# Reshaping a nanobody against elongation factor P

The target is elongation factor P from Alphaproteobacteria, or possibly one domain of it: MTHKTALLAACGLALFGAQAAHADDARDRIGTLPQGRYECGLPGDATGRAWVVDPAYNFTISSASRYISAEGKGTYLMTGRDVIFTRGPMKNMRMRRHASGLLQQVNAEGELGRLRCHRVGD

The starting nanobody is: QVQLQESGGGLVQAGGSLRLSCVASGRILRLDMNVWFRQAPGKERKFVAAIVDDDTFYAESVKGRFTISRDNAKNTVHLQMNSLKPEDTAVYYCHSYSLESDSEYWGKGTQVTVSS

Predicted complex (target, then binder):
């Protein structure tokens, strides 16, 4: 006897993860980060490791608007390719999401920083 | 259950102002993030402004013209829209998110029409 389990849509109504075609229209488009664990790190120097993980920046995306880190949970907002952490331990941190899914830190002036984060699992 | 109801939309000439309100009713959870979105006909829904605690965030297209605020005594979030342009014509939706319950709520929208 096979039981079919209907998967009800969870939270995330009205949040869209697809990218739009036009750059100006895309900046205000709502998005969500894929759920899962994210690891962050810095490029190493020329004489050391190529990549150095910094666990202090690790986080998990647990729903359309929530993240969890070692220090607690908070909220985030994704518009187009831009992510801003709006509450919690990572508050005011900004990231740019590239087409590959890589997140790269962005400073207050909009310049790309060295910190990079990528999804490593569920 | 929380219900959100927008009001304050209407027809206004370019350069004019409108003030939108979003009233939360029902069993009120702490609403940690409150957001205004807008959707023009045939377009995808777009971010306008957000308020989280005392921090505010704005889409670049409205920065300097729109102001989001919250009146906790009335469980109401406002969007003051000044210097309105025809490009601001859309249905405006309020949205709230509760961190503790991991739940989101949406209003039904209010039409804003800006004529030339």
């Amino acid at each position: 006897m096979t039981h079919k389990t209907a998967l009800l849509a969870a939270c995330g109504l009205a949040l869209f993860g697809a990218q739009a075609a036009h750059a100006d229209d895309a900046r205000d488009r709502i998005g969500t980060l894929p759920q899962g664990r994210y690891e962050c790190g810095l490029p190493g120097d020329a004489t050391g490791r190529a990549w150095v993980v910094d666990p202090a920046y690790n986080f998990t995306i647990s729903s359309a608007s929530r993240y969890i880190s070692a220090e607690g949970k908070g909220t985030y907002l994704m518009t187009g390719r831009d992510v801003i952490f709006t509450r919690g331990p990572m508050k005011n941190m900004r990231m740019r999401r590239h087409a590959s899914g890589l997140l790269q830190q962005v400073n207050a002036e909009g310049e790309l920083g060295r910190l990079r984060c990528h999804r490593v699992g569920d | 259950q929380v219900q959100l109801q927008e009001s304050g939309g209407g027809l206004v000439q370019a350069g004019g102002s409108l003030r939108l309100s979003c009233v939360a009713s029902g069993r009120i959870l702490r609403l940690d993030m409150n957001v205004w979105f807008r959707q023009a006909p045939g377009k995808e829904r777009k971010f306008v402004a957000a308020i989280v605690d005392d921090d505010t965030f704005y889409a670049e297209s409205v920065k300097g013209r729109f102001t989001i605020s919250r009146d906790n005594a009335k469980n109401t979030v406002h969007l003051q829209m000044n210097s309105l342009k025809p490009e601001d014509t859309a249905v405006y939706y309020c949205h709230s998110y509760s961190l503790e319950s991991d739940s989101e709520y949406w209003g039904k929208g209010t039409q804003v029409t800006v004529s030339s």

The site lies mainly on target strands, where Thr75, Leu77, Ile84 and Thr86 offer uncharged surface and Arg66, Lys73 and Arg87 add positive charge. Target loops contribute Arg29, Ser63, Ser65 and Lys91, among others. Numbering is sequential along each chain and follows no antibody scheme.

Each round makes a swap in the baseline, the best design so far. All structures and binding outcomes here are computed estimates, and none has been measured.

## Round 1: D53Q

Binder Asp53, in CDR2, forms a salt bridge with target Arg87. With glutamine there, the modelled interaction gets much weaker. Gln53 still rests against Arg87, but the pose shifts and framework salt bridges to target Asp25 and Arg29 disappear. A neutral amide probably cannot replace the charge pairing.

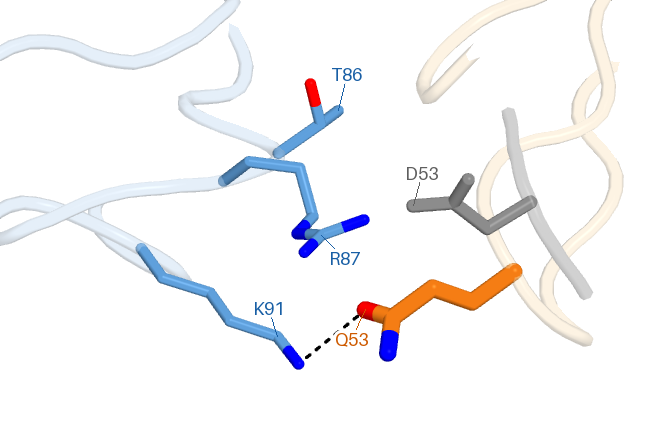
D53Q, with the old side chain in gray, the new one in orange, and target Thr86, Arg87 and Lys91 in blue. Throughout, dashed lines are the polar contacts of just the one model drawn; the text counts only contacts that most of the models share.

## Round 2: E100Y

Tyrosine replaces Glu100, a CDR3 residue that only grazes target Lys73. The variant underperforms badly in silico and has no reliable pose. So faint a contact does not explain the drop, though negative charge may help near this basic surface.

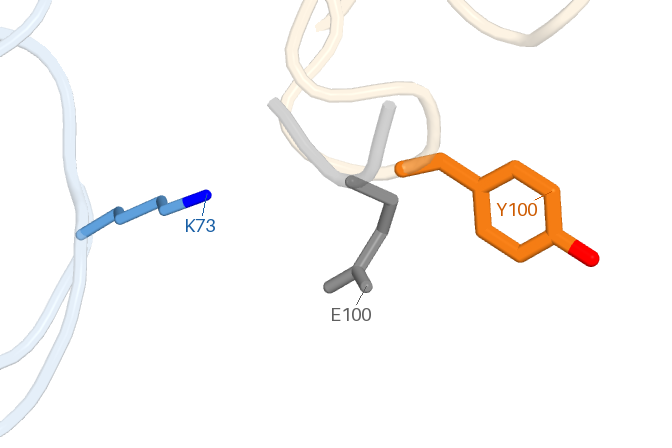
E100Y beside target Lys73.

## Round 3: L31N

Leu31, in CDR1, makes no consistent contact with the target. Swapping it for asparagine is computed to be favorable, and L31N joins the baseline.

Asn31 hydrogen-bonds through its backbone to target Arg87. Binder Met33 gains packing against target Leu77 and Thr86, while binder Asp32 loses its salt bridge to Arg87. Since the new bond uses the backbone, the benefit may come from how the loop settles.

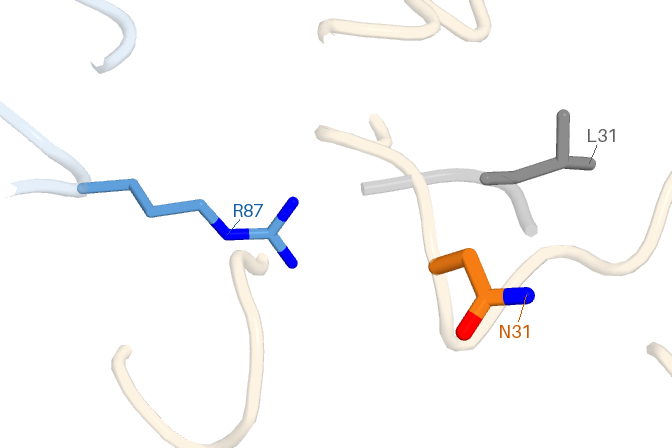
L31N near target Arg87.

## Round 4: M33R

Met33, in CDR1, now lies against target Thr75, Leu77 and Thr86. With arginine in its place, the modelled interaction gets far weaker. Arg33 hydrogen-bonds to target Ser65 and the backbone of Tyr76, but the old packing is gone. Those bonds probably cannot repay the cost of placing a long, charged side chain on an uncharged patch with basic neighbors.

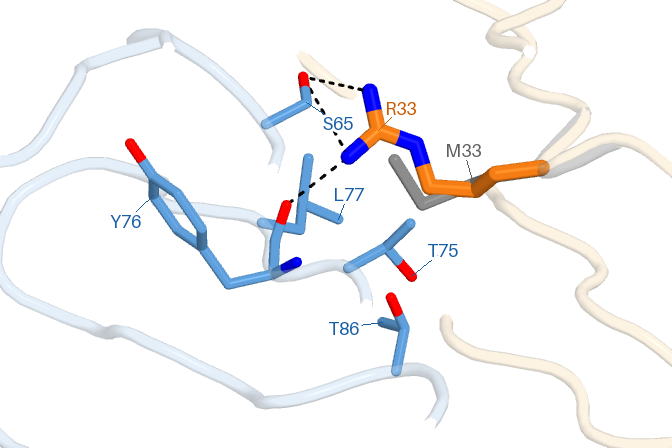
M33R among target Ser65, Thr75, Tyr76, Leu77 and Thr86.

## Round 5: F57G

Phe57, in CDR2, covers target Ile84 and Thr86. The swap to glycine is computed to be highly unfavorable, and no dependable pose emerges. Removing the ring likely uncovers nonpolar surface, and glycine may also loosen the binder's backbone.

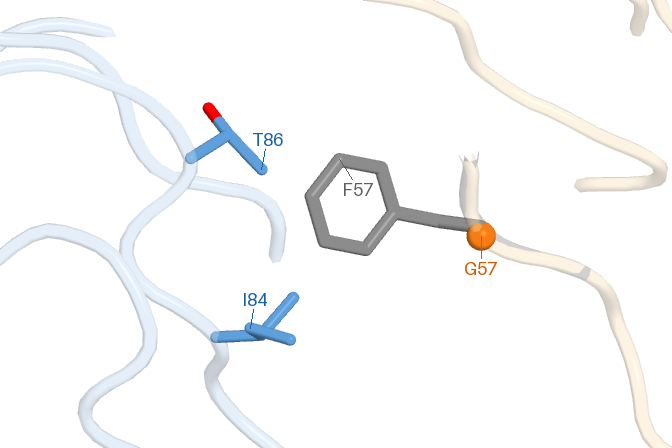
F57G with target Ile84 and Thr86.

## Round 6: D102G

Asp102, in CDR3, hydrogen-bonds to target Ser63 and sits against Arg66, forming a salt bridge with it. Glycine here underperforms by a wide margin in silico.

Gly102 hardly reaches Arg66, and the pose shifts. Some packing appears elsewhere, but binder Asn31 loses its bond to target Arg87, and binder Met33 leaves target Thr75 and Leu77. The carboxylate seems to help position the whole nanobody.

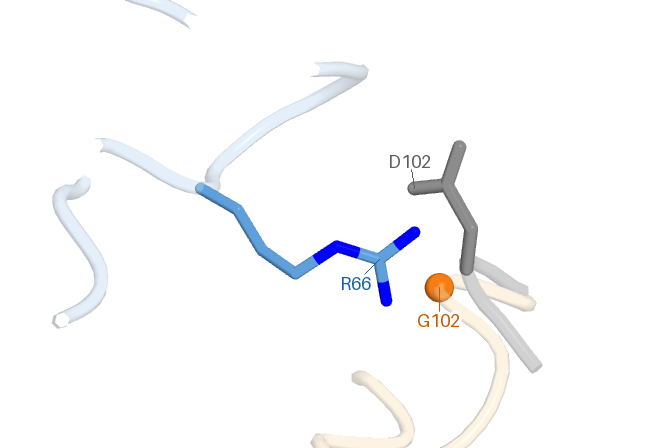
D102G beside target Arg66.

## Round 7: D102A

The same binder Asp102, partner to target Ser63 and Arg66, becomes alanine. The modelled interaction gets much weaker. The nanobody adopts a different pose, with Ala102 just brushing target Ala64. Alanine is less flexible than glycine, so the missing carboxylate is the likelier cause of both results.

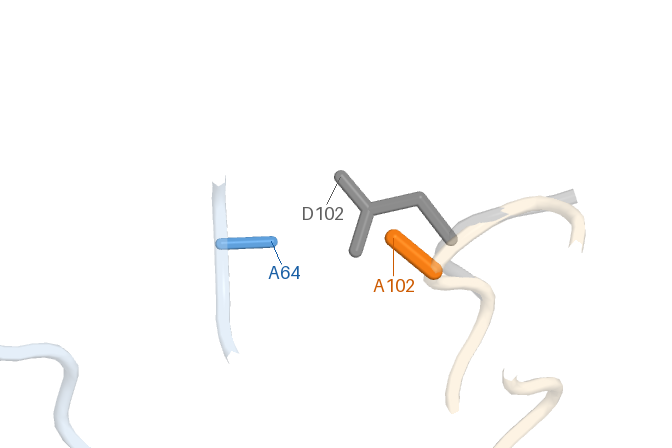
D102A near target Ala64.

## Round 8: L99S

Leu99, in CDR3, nestles against target Arg66, Lys73, Gly74 and Thr75. Serine at this position is computed to be strongly unfavorable. It only skims target Arg66, Thr75 and Arg87, and in the shifted pose binder Asp102 loses its salt bridge. Arginine and lysine have long hydrocarbon stems that leucine can lean on, and serine is probably too small and polar to do so.

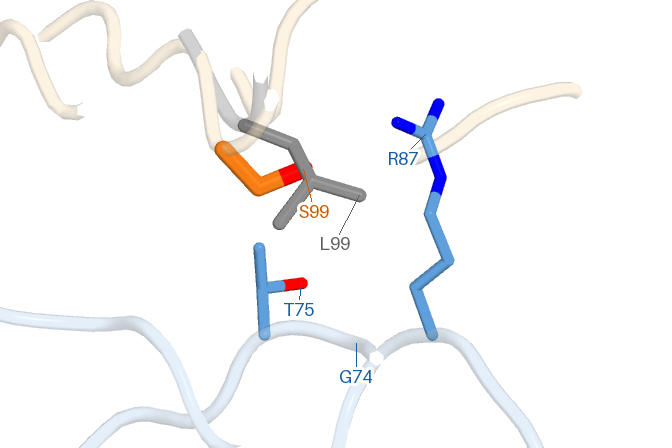
L99S with target Gly74, Thr75 and Arg87.

## Round 9: D102E

Glutamate lengthens binder Asp102 by one methylene, keeping the charge that meets target Ser63 and Arg66. The variant underperforms in silico, though less severely than glycine or alanine.

Glu102 keeps both partners and adds packing on target Ala64. However, the pose shifts: binder Asn31 loses its bond to target Arg87, and binder Met33 and Tyr97 come off target Thr75. The longer reach apparently preserves local bonds at the expense of others.

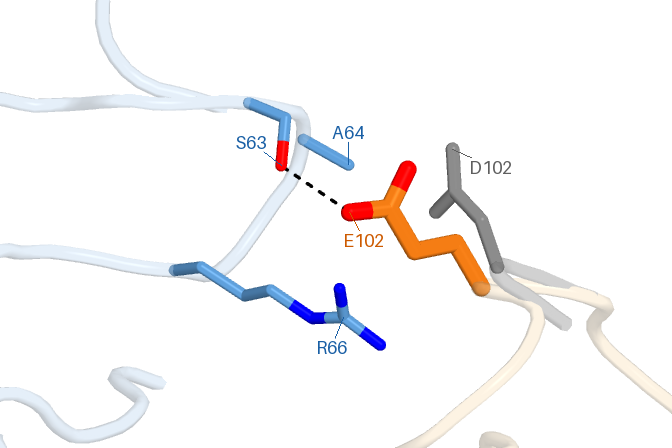
D102E with target Ser63, Ala64 and Arg66.

## Round 10: V52Y

Val52, in CDR2, sits against target Thr86 and Arg87. When it becomes tyrosine, the modelled interaction gets far weaker, and the nanobody cannot be placed with confidence. The ring may be too large for the space valine fills.

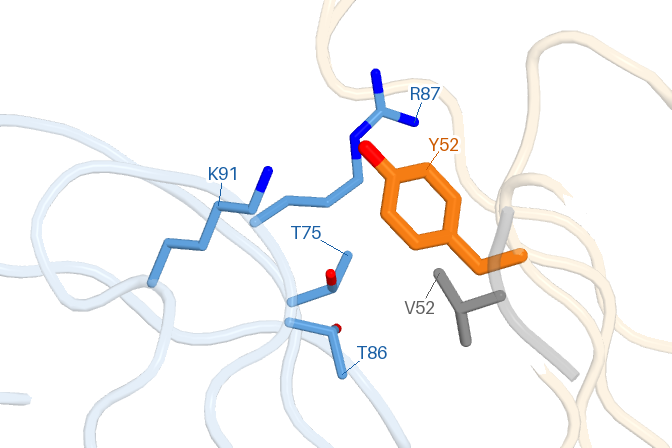
V52Y with target Thr75, Thr86, Arg87 and Lys91.

## Round 11: D53G

Glycine removes the side chain of binder Asp53, which pairs with target Arg87. The swap is computed to be very unfavorable and leaves the pose uncertain. Together with the glutamine result, this suggests that the negative charge is what matters here.

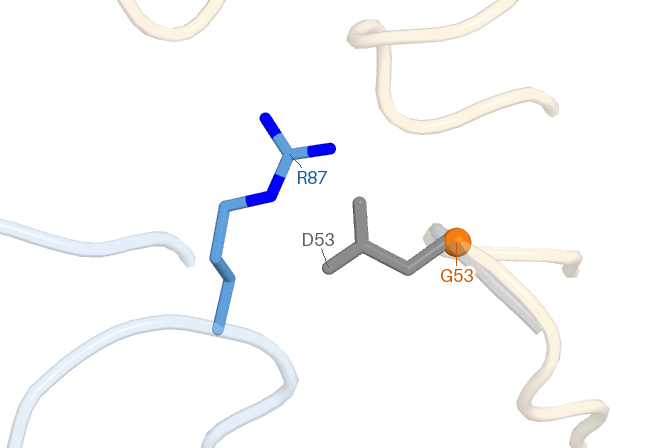
D53G beside target Arg87.

## Round 12: L99W

Tryptophan replaces binder Leu99 against target Arg66, Lys73, Gly74 and Thr75. It underperforms heavily in silico. Trp99 makes a backbone hydrogen bond to target Arg66 and touches Gly74, Thr75 and Arg87. The pose shifts, however, costing binder Asn31 its hydrogen bond and binder Val52 its contact with target Thr86. The bulky ring seems to gain contacts only by displacing others.

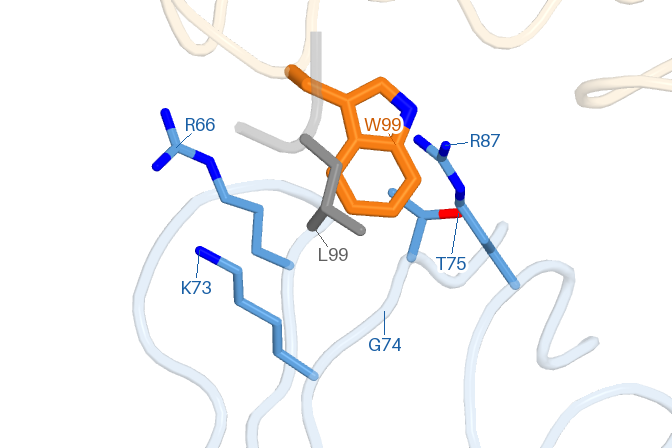
L99W among target Arg66, Lys73, Gly74, Thr75 and Arg87.

## Round 13: L99R

Binder Leu99, whose neighbors include target Arg66 and Lys73, now becomes arginine. The modelled interaction gets much weaker, with no trustworthy pose to inspect. Repulsion between like charges is a plausible cause, and all three replacements fit a preference for a medium-sized nonpolar side chain.

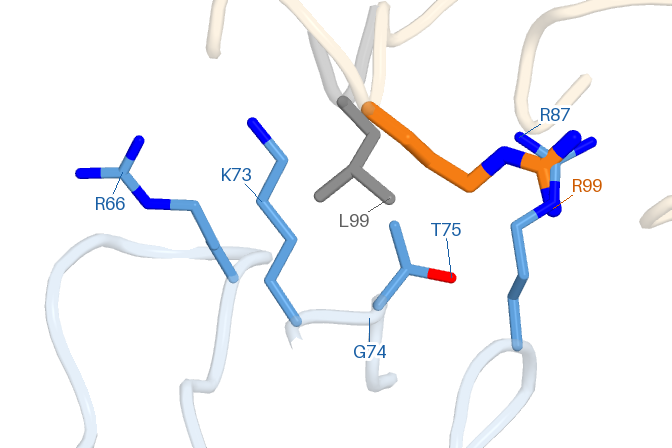
L99R with target Arg66, Lys73, Gly74, Thr75 and Arg87.

## Round 14: V52W

Tryptophan takes the place of binder Val52, next to target Thr86 and Arg87. This is computed to be highly unfavorable. As with tyrosine, the pose is unresolved, which supports the inference that there is little room here.

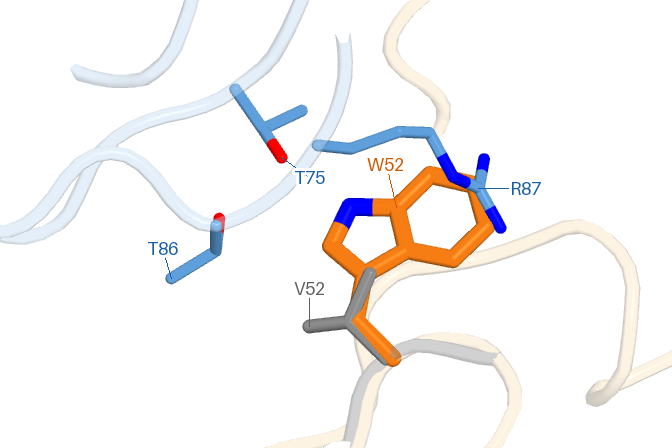
V52W with target Thr75, Thr86 and Arg87.

## Round 15: M33Q

Binder Met33, resting on target Thr75, Leu77 and Thr86, becomes glutamine. The variant outperforms the baseline in silico, so M33Q is carried forward with L31N.

Gln33 stays against target Leu77 and hydrogen-bonds to Thr75, Thr86 and the backbone of Tyr76. Glutamine is close to methionine in size, and its amide can both donate and accept hydrogen bonds. It likely satisfies the polar groups of this patch without arginine's extra length and charge.

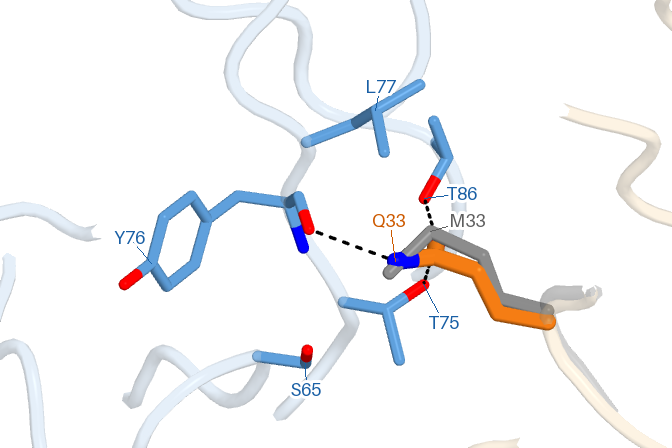
M33Q among target Ser65, Thr75, Tyr76, Leu77 and Thr86.

## Round 16: Y97H

In this baseline, Tyr97 of CDR3 hydrogen-bonds to target Ser63 and lies across Ser65 and Thr75. With histidine, the modelled interaction gets far weaker. His97 keeps only the Ser65 contact, and as the pose shifts, binder Leu99 parts from target Arg66 and Lys73. The shorter side chain probably cannot span the same surface.

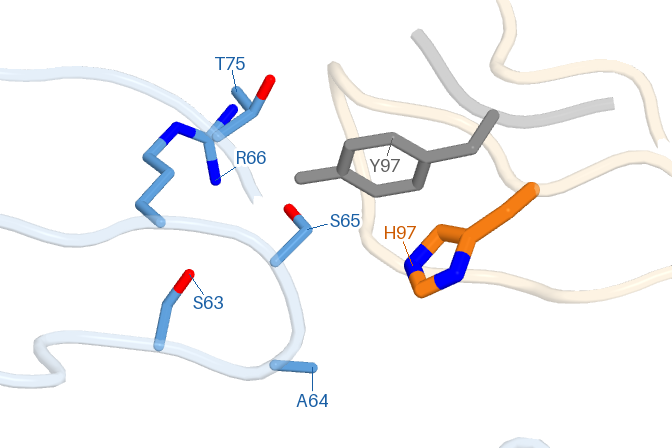
Y97H with target Ser63, Ala64, Ser65, Arg66 and Thr75.

## Round 17: R30M

Methionine replaces Arg30, a CDR1 residue in marginal contact with target Arg87. The modelled interaction is essentially unchanged, and the baseline keeps arginine. Met30 makes equally little contact, suggesting that this side chain contributes little to the interface.

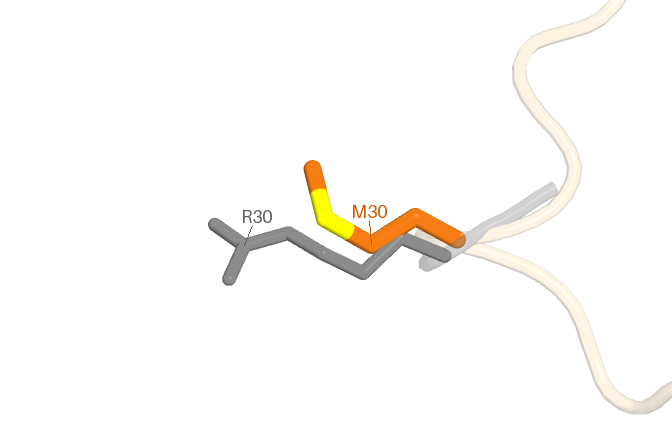
R30M, with no target residue close enough to be drawn.

## Round 18: E104Y

Glu104, in CDR3, forms a salt bridge with target Arg29. The swap to tyrosine is computed to be strongly unfavorable. Tyr104 instead lies against target Ala64 and Ser65, hydrogen-bonding to their backbone, while the pose shifts and binder Ala50 leaves target Leu77. The new bonds apparently do not make up for the lost charge pair and packing.

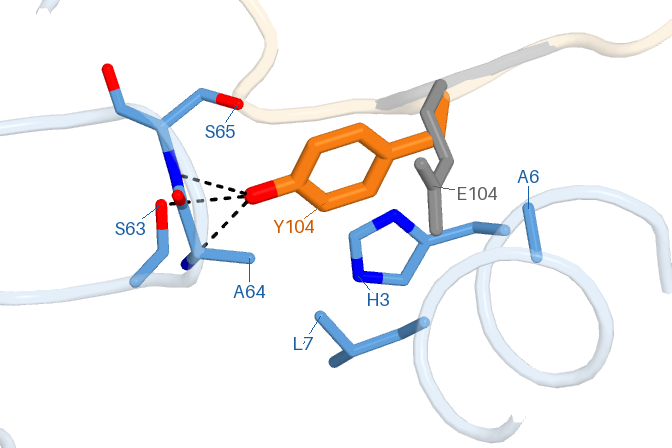
E104Y with target His3, Ala6, Leu7, Ser63, Ala64 and Ser65.

## The resulting design

The best design is L31N/M33Q, which far outperforms the starting nanobody in silico and has a confidently predicted interface: QVQLQESGGGLVQAGGSLRLSCVASGRILRNDQNVWFRQAPGKERKFVAAIVDDDTFYAESVKGRFTISRDNAKNTVHLQMNSLKPEDTAVYYCHSYSLESDSEYWGKGTQVTVSS

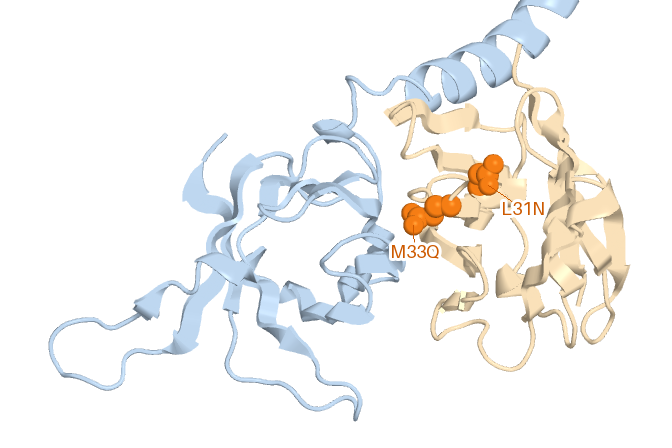
The final complex, with the target in pale blue, the binder in pale orange and the L31N/M33Q side chains as orange spheres.

## What this target wants from a binder

The predictions favor acidic binder residues facing the target's arginines: Asp53 with Arg87, Asp102 with Arg66, and Glu104 with Arg29. Length also appears to count at 102, where aspartate is preferred to glutamate. Binder Glu100 is favored over tyrosine, although its contacts do not show why.

In CDR1, they favor asparagine at 31, whose backbone meets target Arg87, and neutral glutamine at 33, which bonds to target Thr75 and Thr86 while covering Leu77. The preferred packing comes from binder side chains of fitting size: compact Val52, medium-sized Leu99, and aromatic Phe57 and Tyr97.

The predictions disfavor removing those acids, placing arginine at binder positions 33 or 99, putting large rings at 52 or 99, and shrinking 57, 97 or 99. Several variants gain new contacts and still underperform in silico, so judge each swap by its effect on the whole interface.